Interface mutations in a minibinder against the 10 kDa heat shock protein

The target was the mitochondrial 10 kDa heat shock protein from Neoptera.

Target sequence: MASVATKFRPLFDRVLVKRLDAVKQSKGGIMLPESASKKIREATVIAVGPGARNQDGKPVPIDVNVGDRVLLPEYGGTAIQLDDDDSYTIFKESELLAKVE

Starting minibinder sequence: SNNYEGLNRLMFIEFDADESVDLEEMYRDIERLLEENGIEFRIDLVYDLRKKPPGGARHYYIVVHLPEGDEDRIYRLIRDYLRRKYGIRIRRK

In silico complex, binder last:
């Protein structure tokens, strides 16, 4: 299995997530317009940054781990297009709403 | 997807840098540069693990959310600044 974590890694306090799959209509090779359906708000953490530094220059660790399921805000994030999948997104850790277990 | 209000464009910039470049300082310099020019933005910095440049350098992207229009001017501002201060040569993707 190819791992997306072998391709890109976020920096500072950013987290790379993969939104859970929408209903299987996207498998038809059609890039679904985002206006055609509501975005899925649940995602799996694919990669994490090392954390940002505080005012003293010391790292503040990210409190999210690869493999965690997280709840995303309704908007925001930076979509990263990969060759065969555009469900990957970068958020600041502080933008994530919750861990979902 | 890329919805920070009023920031409808993405610009991808790539470059190589070794350990002599303080990426956090560089990132904050770019923020200051854009603020001084009255540009609204959001920036993410991404490490590209697919590439192994020689000399221990690493390959990075700067992903800039910006208002529609003026992408070329914003690119040149960043390009000129990074070349001058850090000796970094960048490319727009």
């Amino acid at each position: 299995m190819a791992s997306v974590a072998t391709k890109f890694r976020p920096l500072f306090d950013r987290v790379l997530v993969k939104r859970l799959d929408a209903v299987k209509q996207s498998k038809g090779g059609i890039m679904l317009p985002e206006s055609a359906s509501k975005k899925i708000r649940e995602a799996t953490v694919i990669a994490v940054g090392p954390g940002a530094r505080n005012q003293d220059g010391k790292p503040v660790p990210i409190d999210v781990n690869v493999g965690d399921r997280v709840l995303l805000p309704e908007y925001g994030g930076t979509a990263i297009q990969l060759d065969d999948d555009d469900s990957y997104t970068i958020f600041k850790e502080s933008e994530l709403l919750a861990k979902v277990e | 997807s890329n919805n920070y209000e009023g920031l409808n464009r993405l610009m991808f910039i790539e470059f190589d840098a070794d350990e002599s470049v303080d990426l956090e300082e560089m990132y904050r310099d770019i923020e200051r540069l854009l603020e001084e020019n009255g540009i609204e933005f959001r920036i993410d910095l991404v490490y590209d693990l697919r590439k192994k440049p020689p000399g221990g350098a690493r390959h990075y992207y700067i992903v800039v959310h910006l208002p529609e229009g003026d992408e070329d001017r914003i690119y040149r501002l960043i390009r000129d600044y990074l070349r001058r201060k850090y000796g970094i040569r960048i490319r727009r993707k």

All structures and outcomes below were predicted by computation, and none was measured in an experiment.

(1) D44H, in the binder's second strand, sent computed binding down sharply. D44 had formed a salt bridge with target R14 and a hydrogen bond with target T78. The histidine design could not be placed reliably on the target, so its contacts were uncertain, but losing the negative charge beside R14 was a plausible cause. The starting design remained the parent.

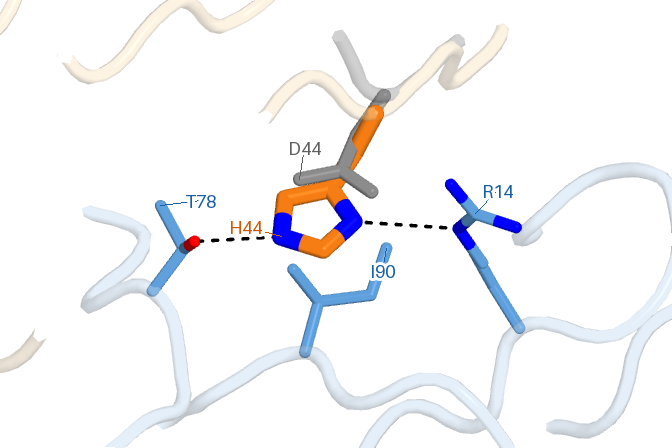
D44H is shown with target R14, T78 and I90, with the old side chain in gray, the new one in orange and the target residues in blue. Here and below, any dashes link polar atoms that lie close in one sampled model; the discussion ignores those that don't recur across predictions.

(2) Y47E, further along the same strand, was predicted to be strongly beneficial. The tyrosine had rested against target R9 and L11. Glutamate gave up the L11 contact, kept the packing and backbone hydrogen bond with R9, and added a salt bridge to that arginine, which probably explained the gain. Elsewhere, binder R42 and L49 gained contacts with target K92 and F8, respectively, while binder F12 lost target I80 and binder R58 came near the similarly charged R9. This design became the parent.

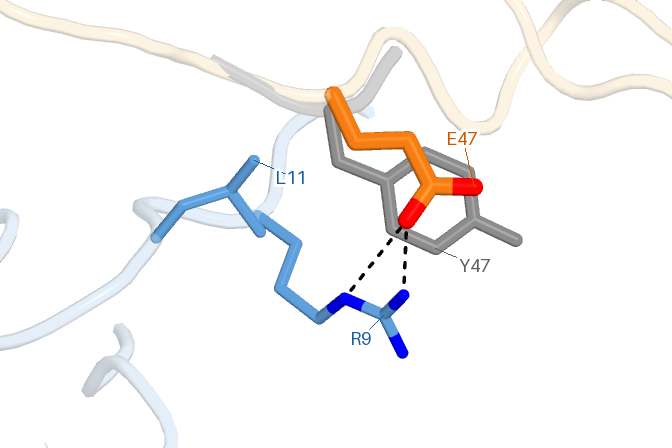
Y47E is shown with target R9 and L11.

(3) I43Q, also in the second strand, was predicted to be neutral. Both residues hydrogen-bonded to target R14 through their backbone, which may explain why a polar side chain could replace a hydrophobic one. The parent was retained.

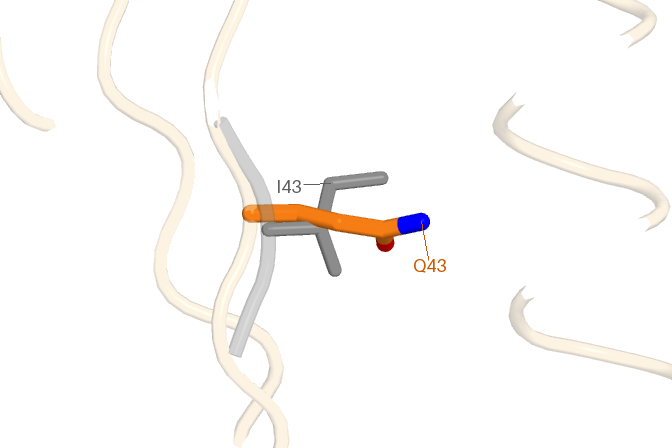
I43Q is shown, with no target residue near enough to draw.

(4) I43L left computed binding about the same, and the parent stayed. Leucine preserved the backbone bond to target R14. Binder R42 lost its contact with target K92, and binder L45 its backbone bond with target L11, at no evident cost.

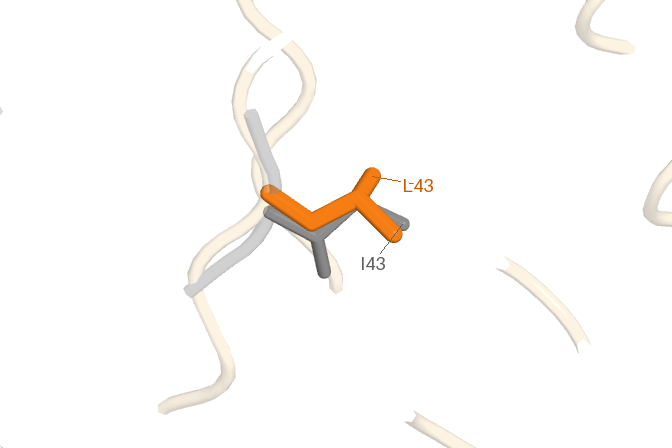
I43L is shown, with no target residue in drawing range.

(5) With V63I, in the third strand, the design was predicted to bind better. Valine and isoleucine both lay against target T78, and binder E47 stopped packing against target R9. The extra carbon may have filled space more closely, but the contacts offered no clear explanation. The mutation was carried forward alongside Y47E.

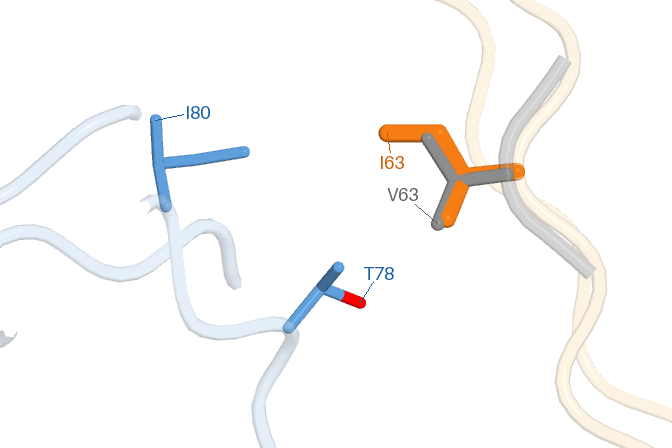
V63I is shown with target T78 and I80.

(6) H65Q, in the same strand, made computed binding go up. Like histidine, glutamine touched and hydrogen-bonded to target T78, but it also bonded to the backbone of target G77. Its flexible amide probably suited this junction of loop and strand better than a rigid ring. Binder R42 also gained a hydrogen bond to T78, while packing was lost between binder Y4 and target E95 and between binder I63 and T78. The new parent carried Y47E, V63I and H65Q.

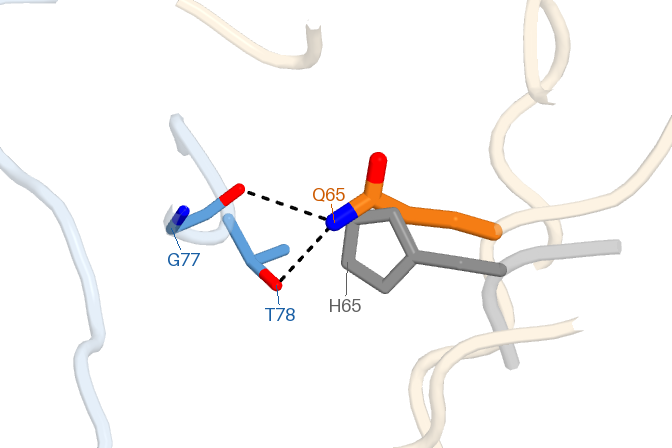
H65Q is shown with target G77 and T78.

(7) L45M, in the second strand, was predicted to be tolerated, with no gain over the parent. Methionine, also hydrophobic, reproduced leucine's backbone bond with target L11 and its packing against target L11 and F12. A contact between binder N3 and target Y75 disappeared. The mutation was not kept.

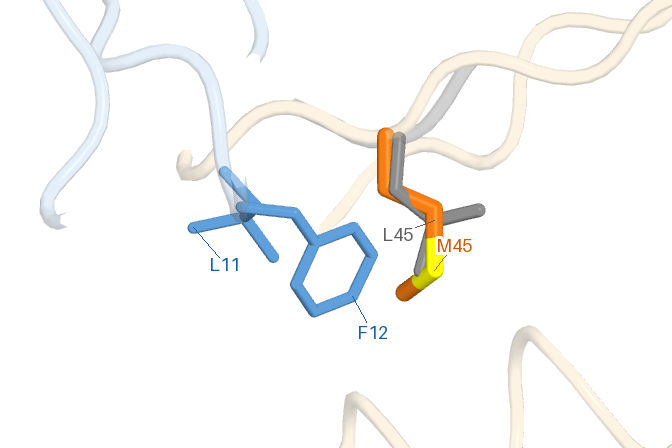
L45M is shown with target L11 and F12.

(8) S1N, at the binder's amino terminus, was predicted to be neutral. Serine had only grazed target G76, G77 and A79, and asparagine made no lasting contact, so this position appeared to contribute little. The parent was unchanged.

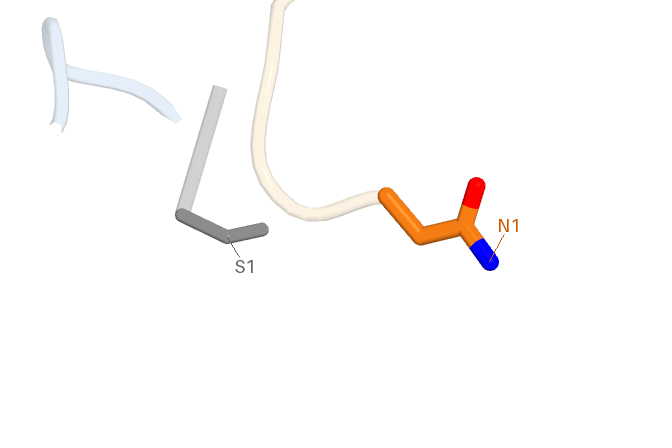
S1N is shown with the old binder overlaid on the new pose and no target residue near enough to draw.

(9) D44Y was predicted to be severely damaging. In the parent, D44 paired with target R14, hydrogen-bonded to target T78 and touched target I90. Tyrosine lay against all three and retained a hydrogen bond to T78, but lacked the salt bridge, suggesting that packing could not replace the charge. Binder N3, D22 and E24 also lost their respective interactions with target Y75, R53 and A52, that of D22 being another salt bridge. The parent was retained.

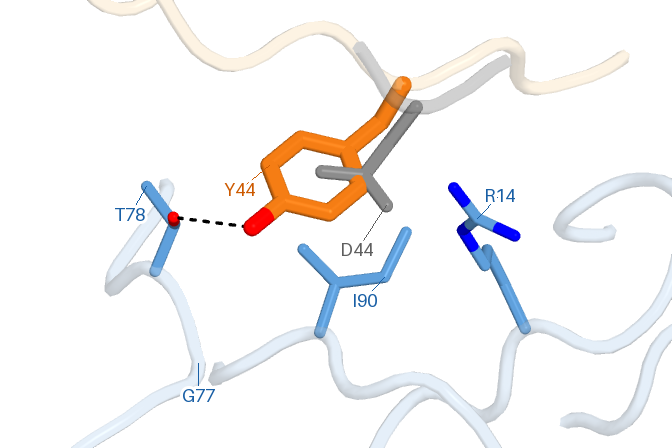
D44Y is shown with target R14, G77, T78 and I90.

(10) L45V was about level with the parent by the score and was not kept. Although smaller, valine still reached target L11 and F12 and maintained the backbone bond with L11. A short hydrophobic side chain seemed sufficient here.

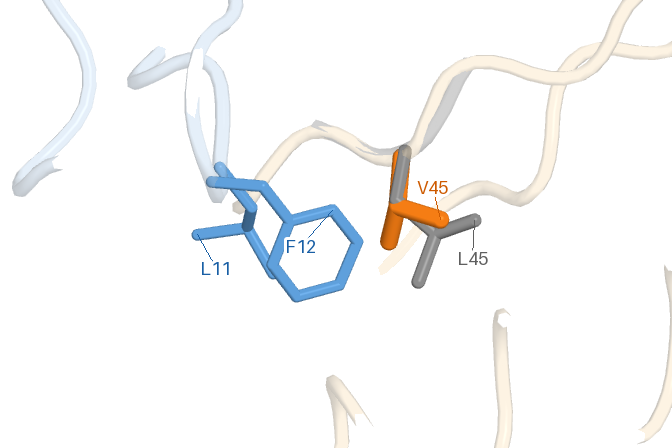
L45V is shown with target L11 and F12.

(11) L23M, in the first helix, left computed binding essentially unchanged. Leucine had contacted target F12, and methionine reached target L11 as well. Covering more of this hydrophobic patch brought no apparent benefit, and the parent stayed.

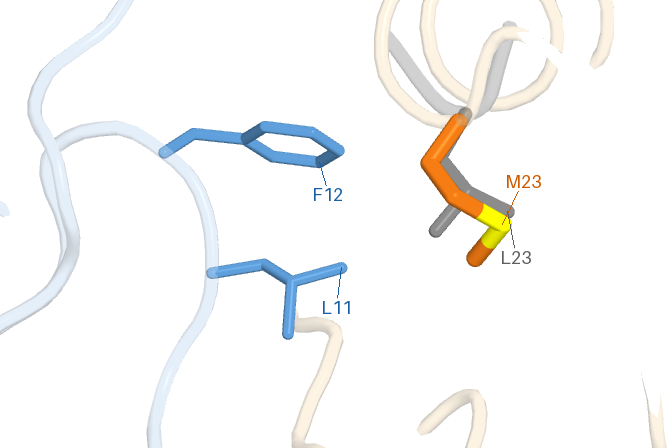
L23M is shown with target L11 and F12.

(12) The D44L design was predicted to bind far worse and was dropped. Leucine sat against target R14, T78 and I90 but could form neither the salt bridge nor the hydrogen bond of aspartate. Binder I63 gained target I80, binder N3 and E24 lost target Y75 and A52, and binder R42 no longer lay near the like charge of R14. Together with histidine and tyrosine, leucine pointed to the missing carboxylate as the likely common cause.

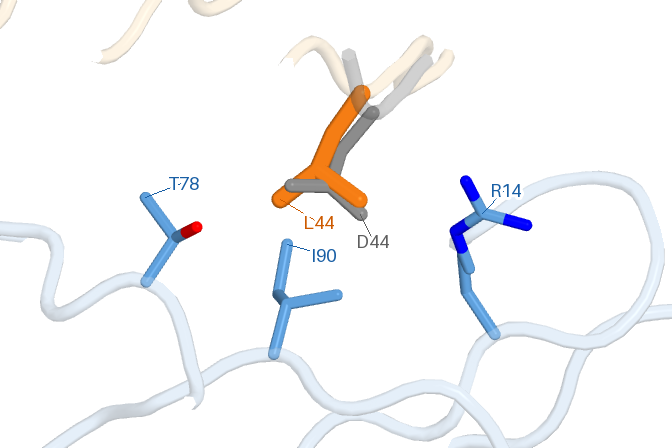
D44L is shown with target R14, T78 and I90.

(13) G6N, in the binder's amino-terminal loop, was predicted to be neutral. Neither residue engaged the target consistently, which probably left room for the added side chain. The contact of binder N3 with target Y75 was again lost, and the parent was retained.

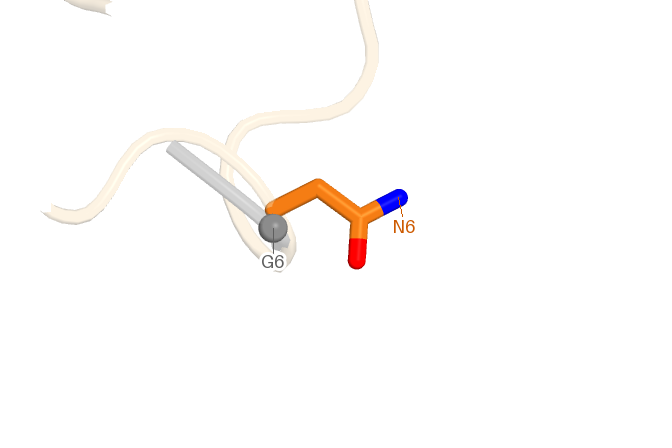
G6N is shown, with no target residue close enough to include.

(14) Y4F, in the same loop, was predicted to be tolerated, with computed binding about unchanged. Tyrosine had covered target G76 and G77 and hydrogen-bonded to the G77 backbone and to target E95. Phenylalanine, which lacks the hydroxyl, held no stable contact. Binder N3 also lost target Y75, and binder R42 its hydrogen bond to target T78. The contacts did not explain why these losses cost so little. The mutation was not carried forward.

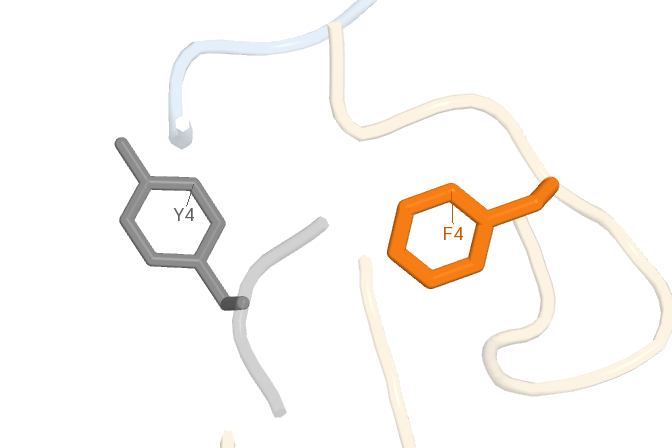
Y4F is shown with the old binder overlaid on the new pose and no target residue in drawing range.

(15) E47Y, which restored the starting residue, was inferior to the parent by the score. Tyrosine kept the backbone bond with target R9 and lay against target R9 and L11, but the salt bridge was gone. Binder V46 and Y61 gained contacts with target R9 and F8, respectively. Binder D22 lost its salt bridge with target R53, and binder E24 and L49 lost target A52 and T6. The result supported the inference from design 2 that an acid suited R9 better than an aromatic ring did, and E47 was kept.

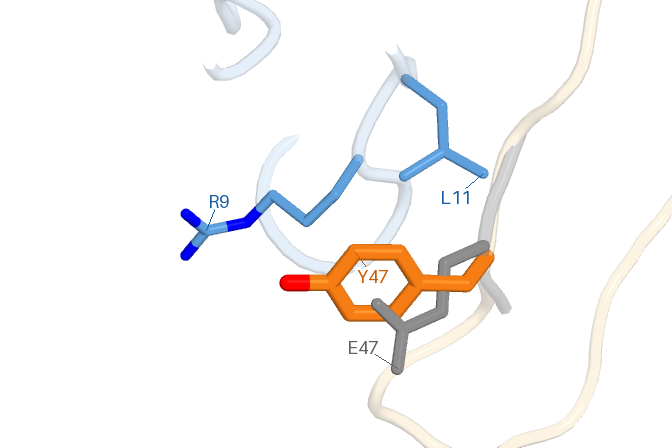
E47Y is shown with target R9 and L11.

(16) With L45F, computed binding stayed about the same. Phenylalanine preserved the backbone bond with target L11 and the packing against target L11 and F12, while binder N3 lost target Y75. This patch appeared to accept hydrophobic side chains of quite different sizes. The parent was retained.

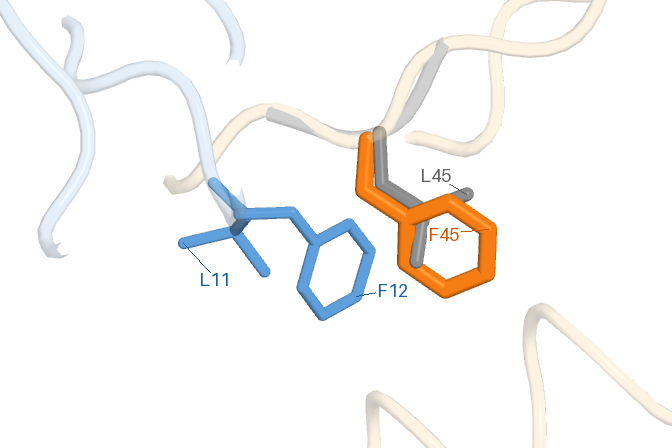
L45F is shown with target L11 and F12.

The best design overall was design 6, which combined Y47E, V63I and H65Q. It was predicted to bind far better than the starting design, and its interface was modelled with confidence.

Final sequence: SNNYEGLNRLMFIEFDADESVDLEEMYRDIERLLEENGIEFRIDLVEDLRKKPPGGARHYYIIVQLPEGDEDRIYRLIRDYLRRKYGIRIRRK

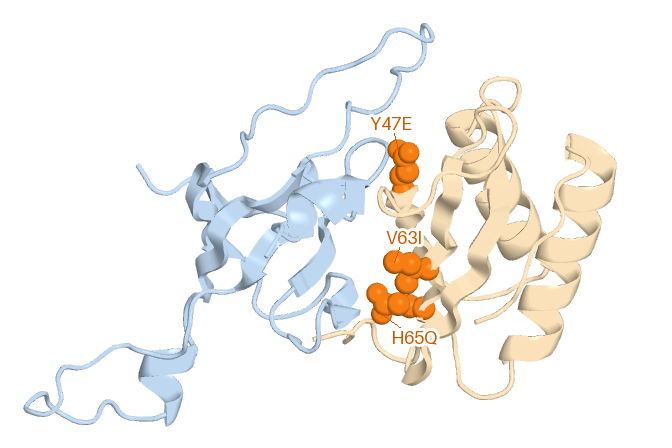
The final complex is shown with the target in pale blue, the binder in pale orange and the side chains changed by Y47E, V63I and H65Q as orange spheres.

The predictions favored a binder whose second strand and following loop paired with the target backbone, joining binder positions 45, 47 and 49 to target L11, R9 and K7. The clearest preference was for acidic side chains opposite the target's arginines: aspartate at binder position 44 for R14, and glutamate at 47 for R9. In the binder's third strand, glutamine was favored at 65, where it hydrogen-bonded to target G77 and T78, and isoleucine was favored over valine at 63 for less clear reasons.

Against target L11 and F12, binder position 45 accepted every hydrophobic residue tried, and position 23 took leucine or methionine. The mutations at binder positions 1, 4, 6 and 43 made little difference. Binder D22 and E24 formed salt bridges with target R53 but were never varied, so their importance was untested. The changes to avoid, according to the predictions, were those that traded the acid at binder position 44 or 47 for an aromatic or hydrophobic side chain, even one that still packed against the target.